# Designing a minibinder against a Listeria GyrI-like protein

The target is a GyrI-like domain-containing protein from Listeria.

Target sequence: MAVRDIHFEVHEQVFLVALVWQGTYEEEKNDKIRTLVEEMNKRQELKDISLQDAFYSISVHNMEDGYTYYAAVEAIQKPKNLPQGMEWLEVPAHTYLVAEHLGMTSITESYASLAEEIRKRNYEPYVTAENPIFDPLPIKIERYSRCPQPDEASGKQNYSIRIPVVKKLT

Starting binder: VSLEELMGSIKYLLRLAREDDDEDDEKALIRFAKAFGLSEEEYEKARERIRKLVARYRRRRRRRR

Modelled complex:
Amino acid sequence: MAVRDIHFEVHEQVFLVALVWQGTYEEEKNDKIRTLVEEMNKRQELKDISLQDAFYSISVHNMEDGYTYYAAVEAIQKPKNLPQGMEWLEVPAHTYLVAEHLGMTSITESYASLAEEIRKRNYEPYVTAENPIFDPLPIKIERYSRCPQPDEASGKQNYSIRIPVVKKLT
Amino acid sequence: VSLEELMGSIKYLLRLAREDDDEDDEKALIRFAKAFGLSEEEYEKARERIRKLVARYRRRRRRRR
């Protein structure tokens, strides 16, 4: 079933406070991502420094056979001191191709539809020279409008998938 | 995009996948692979590797039951 609601969005820069995991797909089997999301949900100090209206699940495919994952919330402003173990993350102002993923549909269908639309519209995923590329969609942003359910498969939950894109030069 | 970069992406997507949509996953992942301009030789290798990988994830899910 094709995803109906694929469209462009232009977003301003977003500043996030995040817990970070980096590792291989084999290391991921140990539920490290779920633990990271659970920890973000417990951190009471975030209530005073972040917007509580969205959760960002961001994957950056910058290593061989693995990736860097950020469990993040949007900051109201840069805090003087980051919470213990957290990092400051910037999502740049950019044009994104966006799919609204619904948990009743297949996540593989959502990403297939996104990939097809990027090619059809003659766009390519945005990359920077500073980040090595190990995935055809090297930056994947999944924005939940509320706190994710860490004990449920991500593909069963609702979120916007945002892929930063640039128009291909002819 | 190399075949290895694509196969990493396939592993990533299967981690996100629902337990009960295996048959549609294989078809969608093959469509995903086609979108990235692999050579014909690389694409044929990708199709076979995707089938094997989906079958392996399917066996894992059955064992958890």

All structures and binding outcomes here are computational predictions, and none has been measured.

## Along the two binder helices

Trial 1, Y12L/R18K/D25V, ranks far lower than the starting design. In the original binder, Tyr12 sits among target Tyr25, His61, Tyr67 and Lys140 and hydrogen-bonds to target Ser59. Binder Arg18 bonds to the backbone of target Met104, and binder Asp25 to target Ser106 and Thr108. The variant cannot be placed reliably. Leucine lacks tyrosine's ring and hydroxyl, a plausible cost, but any of the substitutions could contribute.

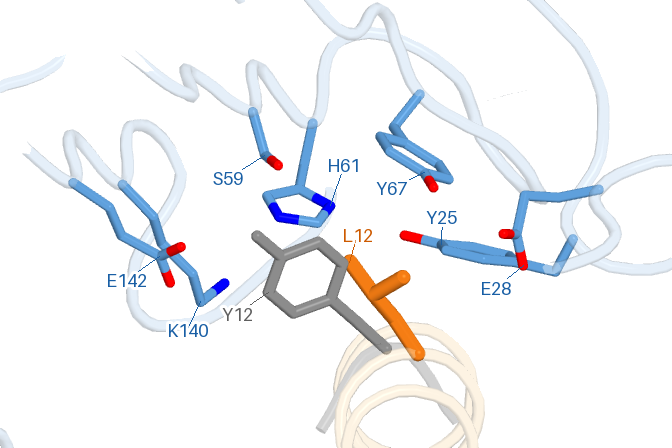
Y12L near target Tyr25, Ser59, His61 and Tyr67, with the old side chain gray, the new one orange and target residues blue. Dashes in these pictures mark polar contacts in a single prediction; a bond that most other predictions lack is treated as absent in the text.

In trial 2, K11I/A28V/F36L comes out far behind. Isoleucine cannot keep binder Lys11's salt bridge to target Asp65. The other substitutions reshape binder Ala28, against target Thr108, and binder Phe36, against target Ala115, Pro136 and Leu137. With no dependable model of the complex, the cause stays open.

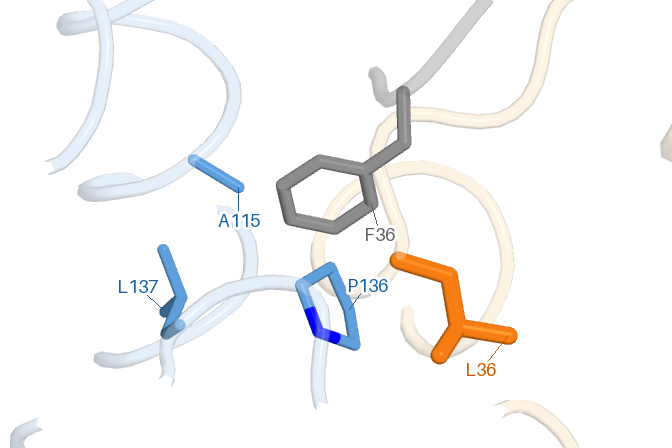
F36L, overlaid on the earlier pose, beside target Ala115, Pro136 and Leu137.

L13I/R15V/A28E, trial 3, is expected to hurt. Binder Val15 still touches target Glu28 but loses arginine's salt bridge to it and hydrogen bond to target Tyr67. The binder's new Glu28 lies near target Glu109, so charge repulsion may add to the loss. Binder Ile13 keeps the contact with target Tyr111.

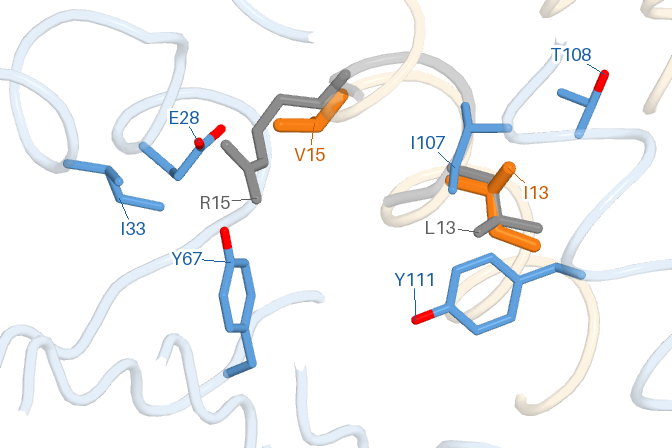
R15V and L13I with target Glu28, Tyr67, Thr108 and Tyr111.

Trial 4 makes G8Y/R18E/L29Q and falls far behind in the prediction. It adds bulk at binder Gly8, whose backbone bonds to target Tyr25, reverses a charge beside target Lys156, and makes the leucine against target Thr108 polar. No trustworthy pose emerges to separate these effects.

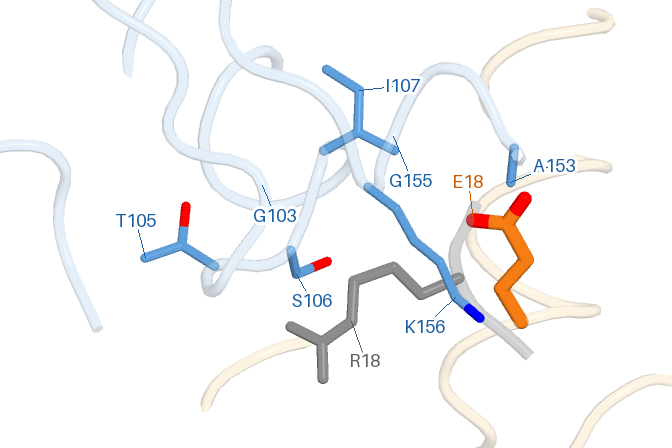
R18E, overlaid on the earlier pose, near target Thr105, Gly155 and Lys156.

With L6V/D20H/F32Y, trial 5 comes out ahead. Binder Asp20 had no stable partner, whereas His20 hydrogen-bonds to target Tyr159. Binder Tyr32 keeps a ring against target Tyr111, Ala112, Ala115 and Leu137, and binder position 6 only grazes the target either way. Positions 20 and 32 therefore seem the likelier contributors. All three substitutions are carried forward in the best design so far.

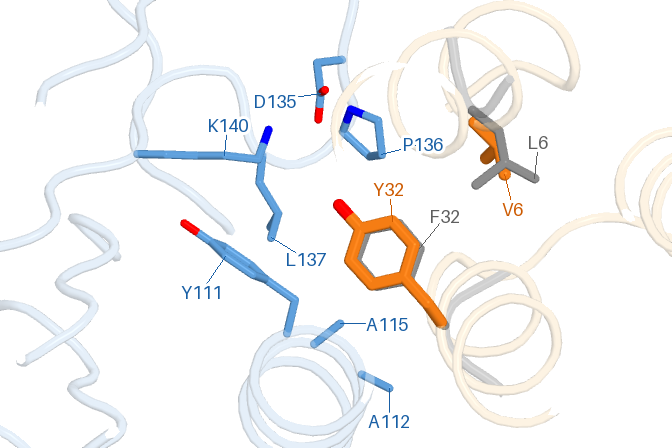
F32Y and L6V with target Tyr111, Ala115, Pro136 and Leu137.

## Helix 1 and the loop that follows it

Trial 6, E5Y/D25S/G37E, ranks about level with the best design so far and is not kept. Binder Tyr5 adds contacts with target Tyr25 and Glu64, binder Ser25 removes a negative charge near target Glu109, and binder Glu37 finds no partner. Packing lost elsewhere, on target Pro136 and Tyr25, may offset the gains.

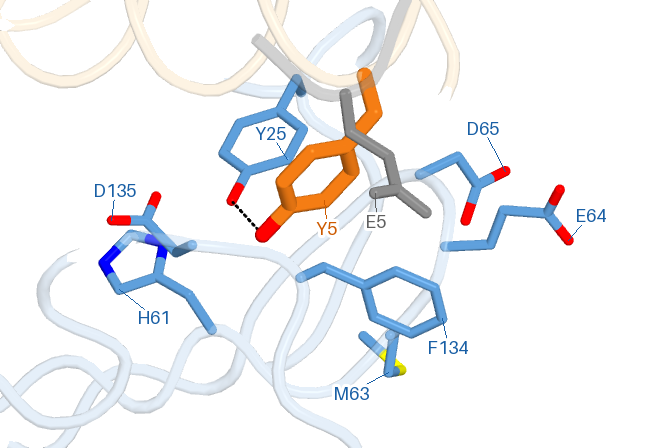
E5Y, with the old binder overlaid on the new pose, near target Tyr25, Glu64, Phe134 and Asp135.

R15M/L16Q/A17L ranks lower in trial 7. Binder Met15 rests on target Glu28 without a salt bridge, echoing trial 3. Binder Gln16 gives up leucine's packing against target Ile107 and Tyr111, and binder Leu17 merely brushes the surface. Both the lost charge pair and a polar group on a hydrophobic patch could be responsible.

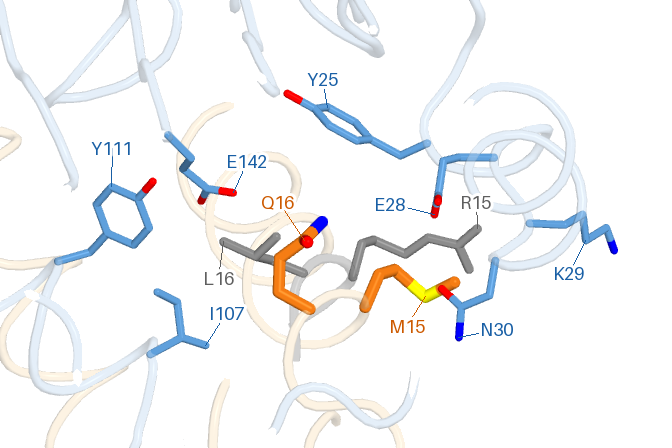
R15M and L16Q with target Tyr25, Glu28, Ile107 and Tyr111.

Trial 8 introduces V1S/E5Q/E19R, which is expected to help. Binder Glu19 sat near the like charge of target Asp31. Arg19 instead forms a salt bridge with target Glu28 and lies against target Ile33, while neighbouring binder His20 gains bonds to target Tyr144 and the Gly155 backbone. Binder Ser1 lets go of target Pro136, and binder Gln5 moves to target Glu64. Better charge matching is a reasonable explanation, though it is not tested alone. This becomes the best design so far, with all three substitutions retained.

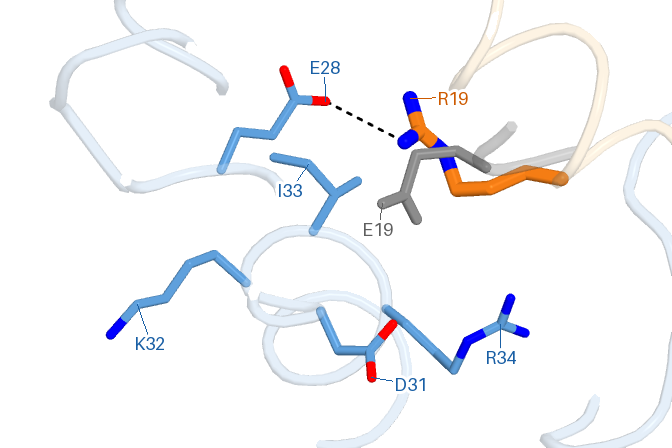
E19R among target Glu28, Asp31 and Ile33.

In trial 9, A17P/D22F/D25E comes out behind. Binder Asp22 touched target Ser106 and bonded to the backbone of target Ile107, and Phe22 does neither. Proline may distort helix 1, which would fit binder Arg19 losing its contacts. New bonds from binder Glu25 to target Ser106 and Thr108 evidently do not compensate.

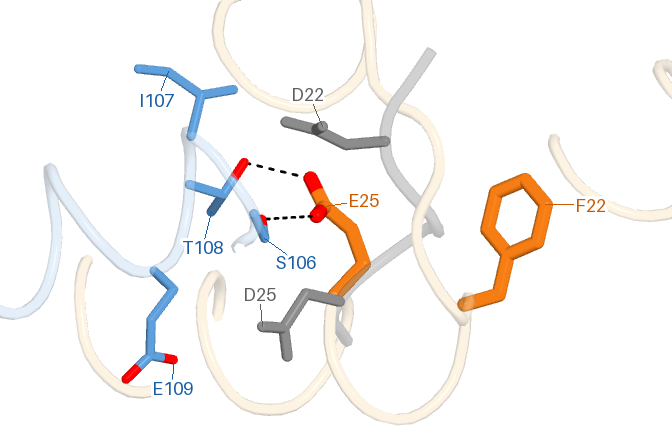
D25E and D22F beside target Ser106, Ile107 and Thr108.

The prediction places trial 10, R19W/D21Y/F36R, lower. Binder Trp19 keeps none of arginine's contacts, binder Tyr21 finds no lasting partner, and binder His20 parts from target Tyr144. Binder Arg36 stays on target Pro136 and bonds to the target's Ile133 backbone. The loss may come from loosening the end of helix 1.

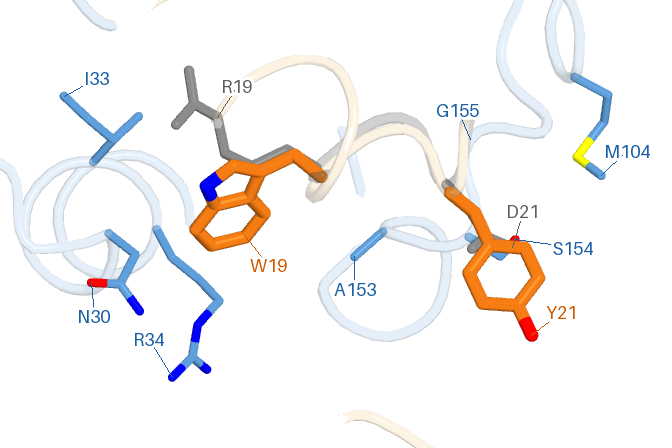
R19W and D21Y near target Ile33, Ala153 and Ser154.

## Around target Ile107, Tyr111 and Lys140

Trial 11, D22N/A28Q/Y32R, ranks far lower. In the best design so far, binder Tyr32 packs against target Tyr111, Ala115 and Pro136 and hydrogen-bonds to target Asp135, Lys140 and the Leu137 backbone. Arg32 rests only on target Ala112, and the binder shifts. Binder Asn22 also loses the bond to target Ile107, while binder Gln28 gains one to target Ser106. Arginine probably fits poorly in a site suited to a ring with a polar tip.

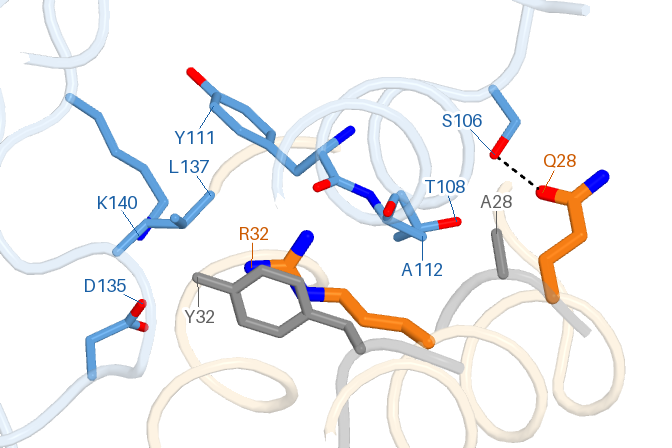
Y32R and A28Q with target Ser106, Tyr111, Ala112, Asp135 and Lys140.

L13Y/L16R/F36G is expected to hurt greatly in trial 12. Where two leucines met target Tyr111, binder Tyr13 now bonds to target Lys140 and binder Arg16 pairs with target Glu142. However, binder Gly36 gives up the packing on target Asp135 and Pro136, and the binder moves, drawing its Tyr12 off target Ser59, His61 and Lys140. The new contacts seem to come at the expense of existing ones.

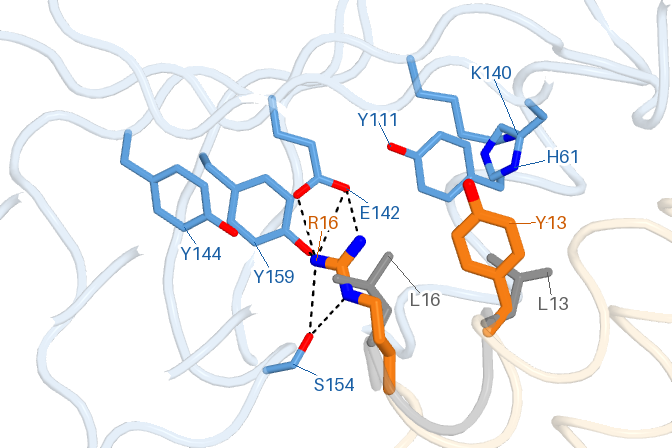
L16R and L13Y with target Tyr111, Lys140, Glu142 and Tyr159.

Trial 13 tests K11M/Y12G/R31E, and it comes out behind. Binder Gly12 vacates the tyrosine's pocket, and binder Met11 loses a salt bridge to target Glu26. Reversing the charge of binder Arg31 removes its bridges to target Glu109 and Glu116. Each is a credible cost, and their shares cannot be separated.

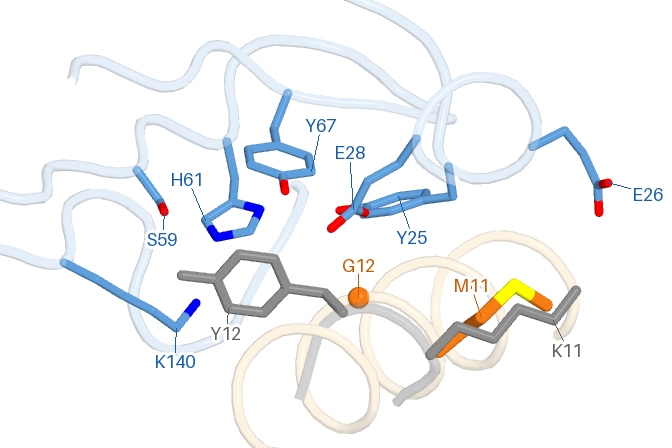
Y12G and K11M near target Tyr25, Glu26, Ser59, His61 and Tyr67.

In trial 14, G8W/H20T/F36I ranks lower. Binder His20 nestled among target Ile107, Tyr144, Ser154, Gly155 and Tyr159, whereas the shorter Thr20 hardly reaches the target. Binder Trp8 adds packing on target Tyr25 and Asp65, and binder Ile36 retains target Pro136. Losing the histidine is the most evident suspect.

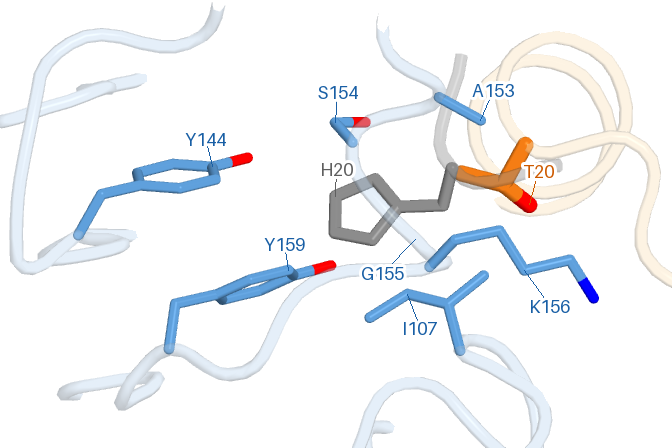
H20T with target Ile107, Tyr144, Gly155 and Tyr159.

L16A/D22E/L29M, trial 15, leaves the prediction essentially unchanged and is not adopted. Binder Ala16 loses target Tyr111 but still meets target Ile107, while binder Glu22 and Met29 reproduce their predecessors' contacts. Preserving each side chain's chemical character may explain the tolerance, even though some contacts with target Ser154 and Gly155 disappear.

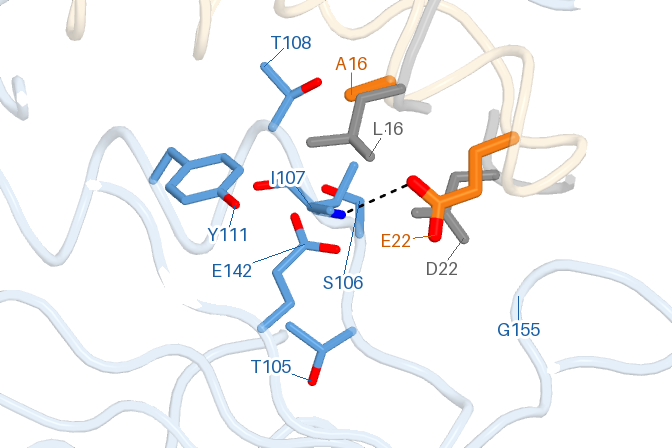
D22E and L16A beside target Ser106, Ile107 and Tyr111.

Trial 16, H20N/D25F/Y32F, is expected to hurt. Binder Asn20 bonds to target Gly155 and Tyr159 but misses target Tyr144. Binder Phe32 keeps much of tyrosine's packing and none of its hydrogen bonds, while binder Phe25 gains contact with target Thr108. The histidine ring, the tyrosine hydroxyl or both probably matter.

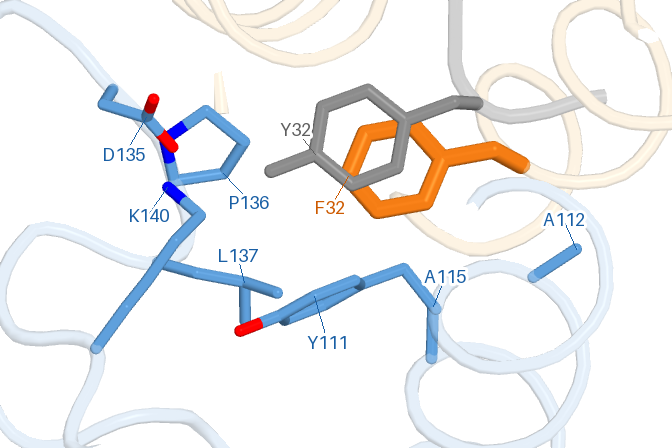
Y32F with target Tyr111, Asp135, Leu137 and Lys140.

## The interface as a whole

The best design overall comes from trial 8. It carries V1S/E5Q/L6V/E19R/D20H/F32Y, ranks far higher than the start and has a confidently predicted interface.

Final binder: SSLEQVMGSIKYLLRLARRHDDEDDEKALIRYAKAFGLSEEEYEKARERIRKLVARYRRRRRRRR

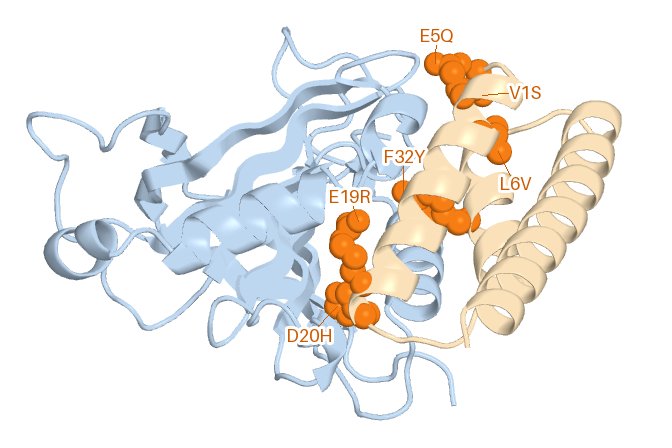
The final complex, with the target pale blue, the binder pale orange and side chains that differ from the start as orange spheres.

Since every trial combines substitutions, lessons about single positions are inferences. The predictions favor rings that both pack and hydrogen-bond: binder Tyr12 by target Ser59, binder His20 by target Tyr144, and binder Tyr32 by target Asp135 and Lys140. They also favor arginines at binder positions 15 and 19, facing target Glu28, and at 31, facing target Glu109 and Glu116.

Around these, the preferred binder has modest nonpolar side chains at 13, 16 and 29, an acidic one at 22, alanine at 28 and phenylalanine at 36. The predictions disfavor removing those rings or salt bridges, adding negative charge beside the target's acidic patches, putting proline in helix 1, and adding bulk at binder Gly8 or against target Tyr111.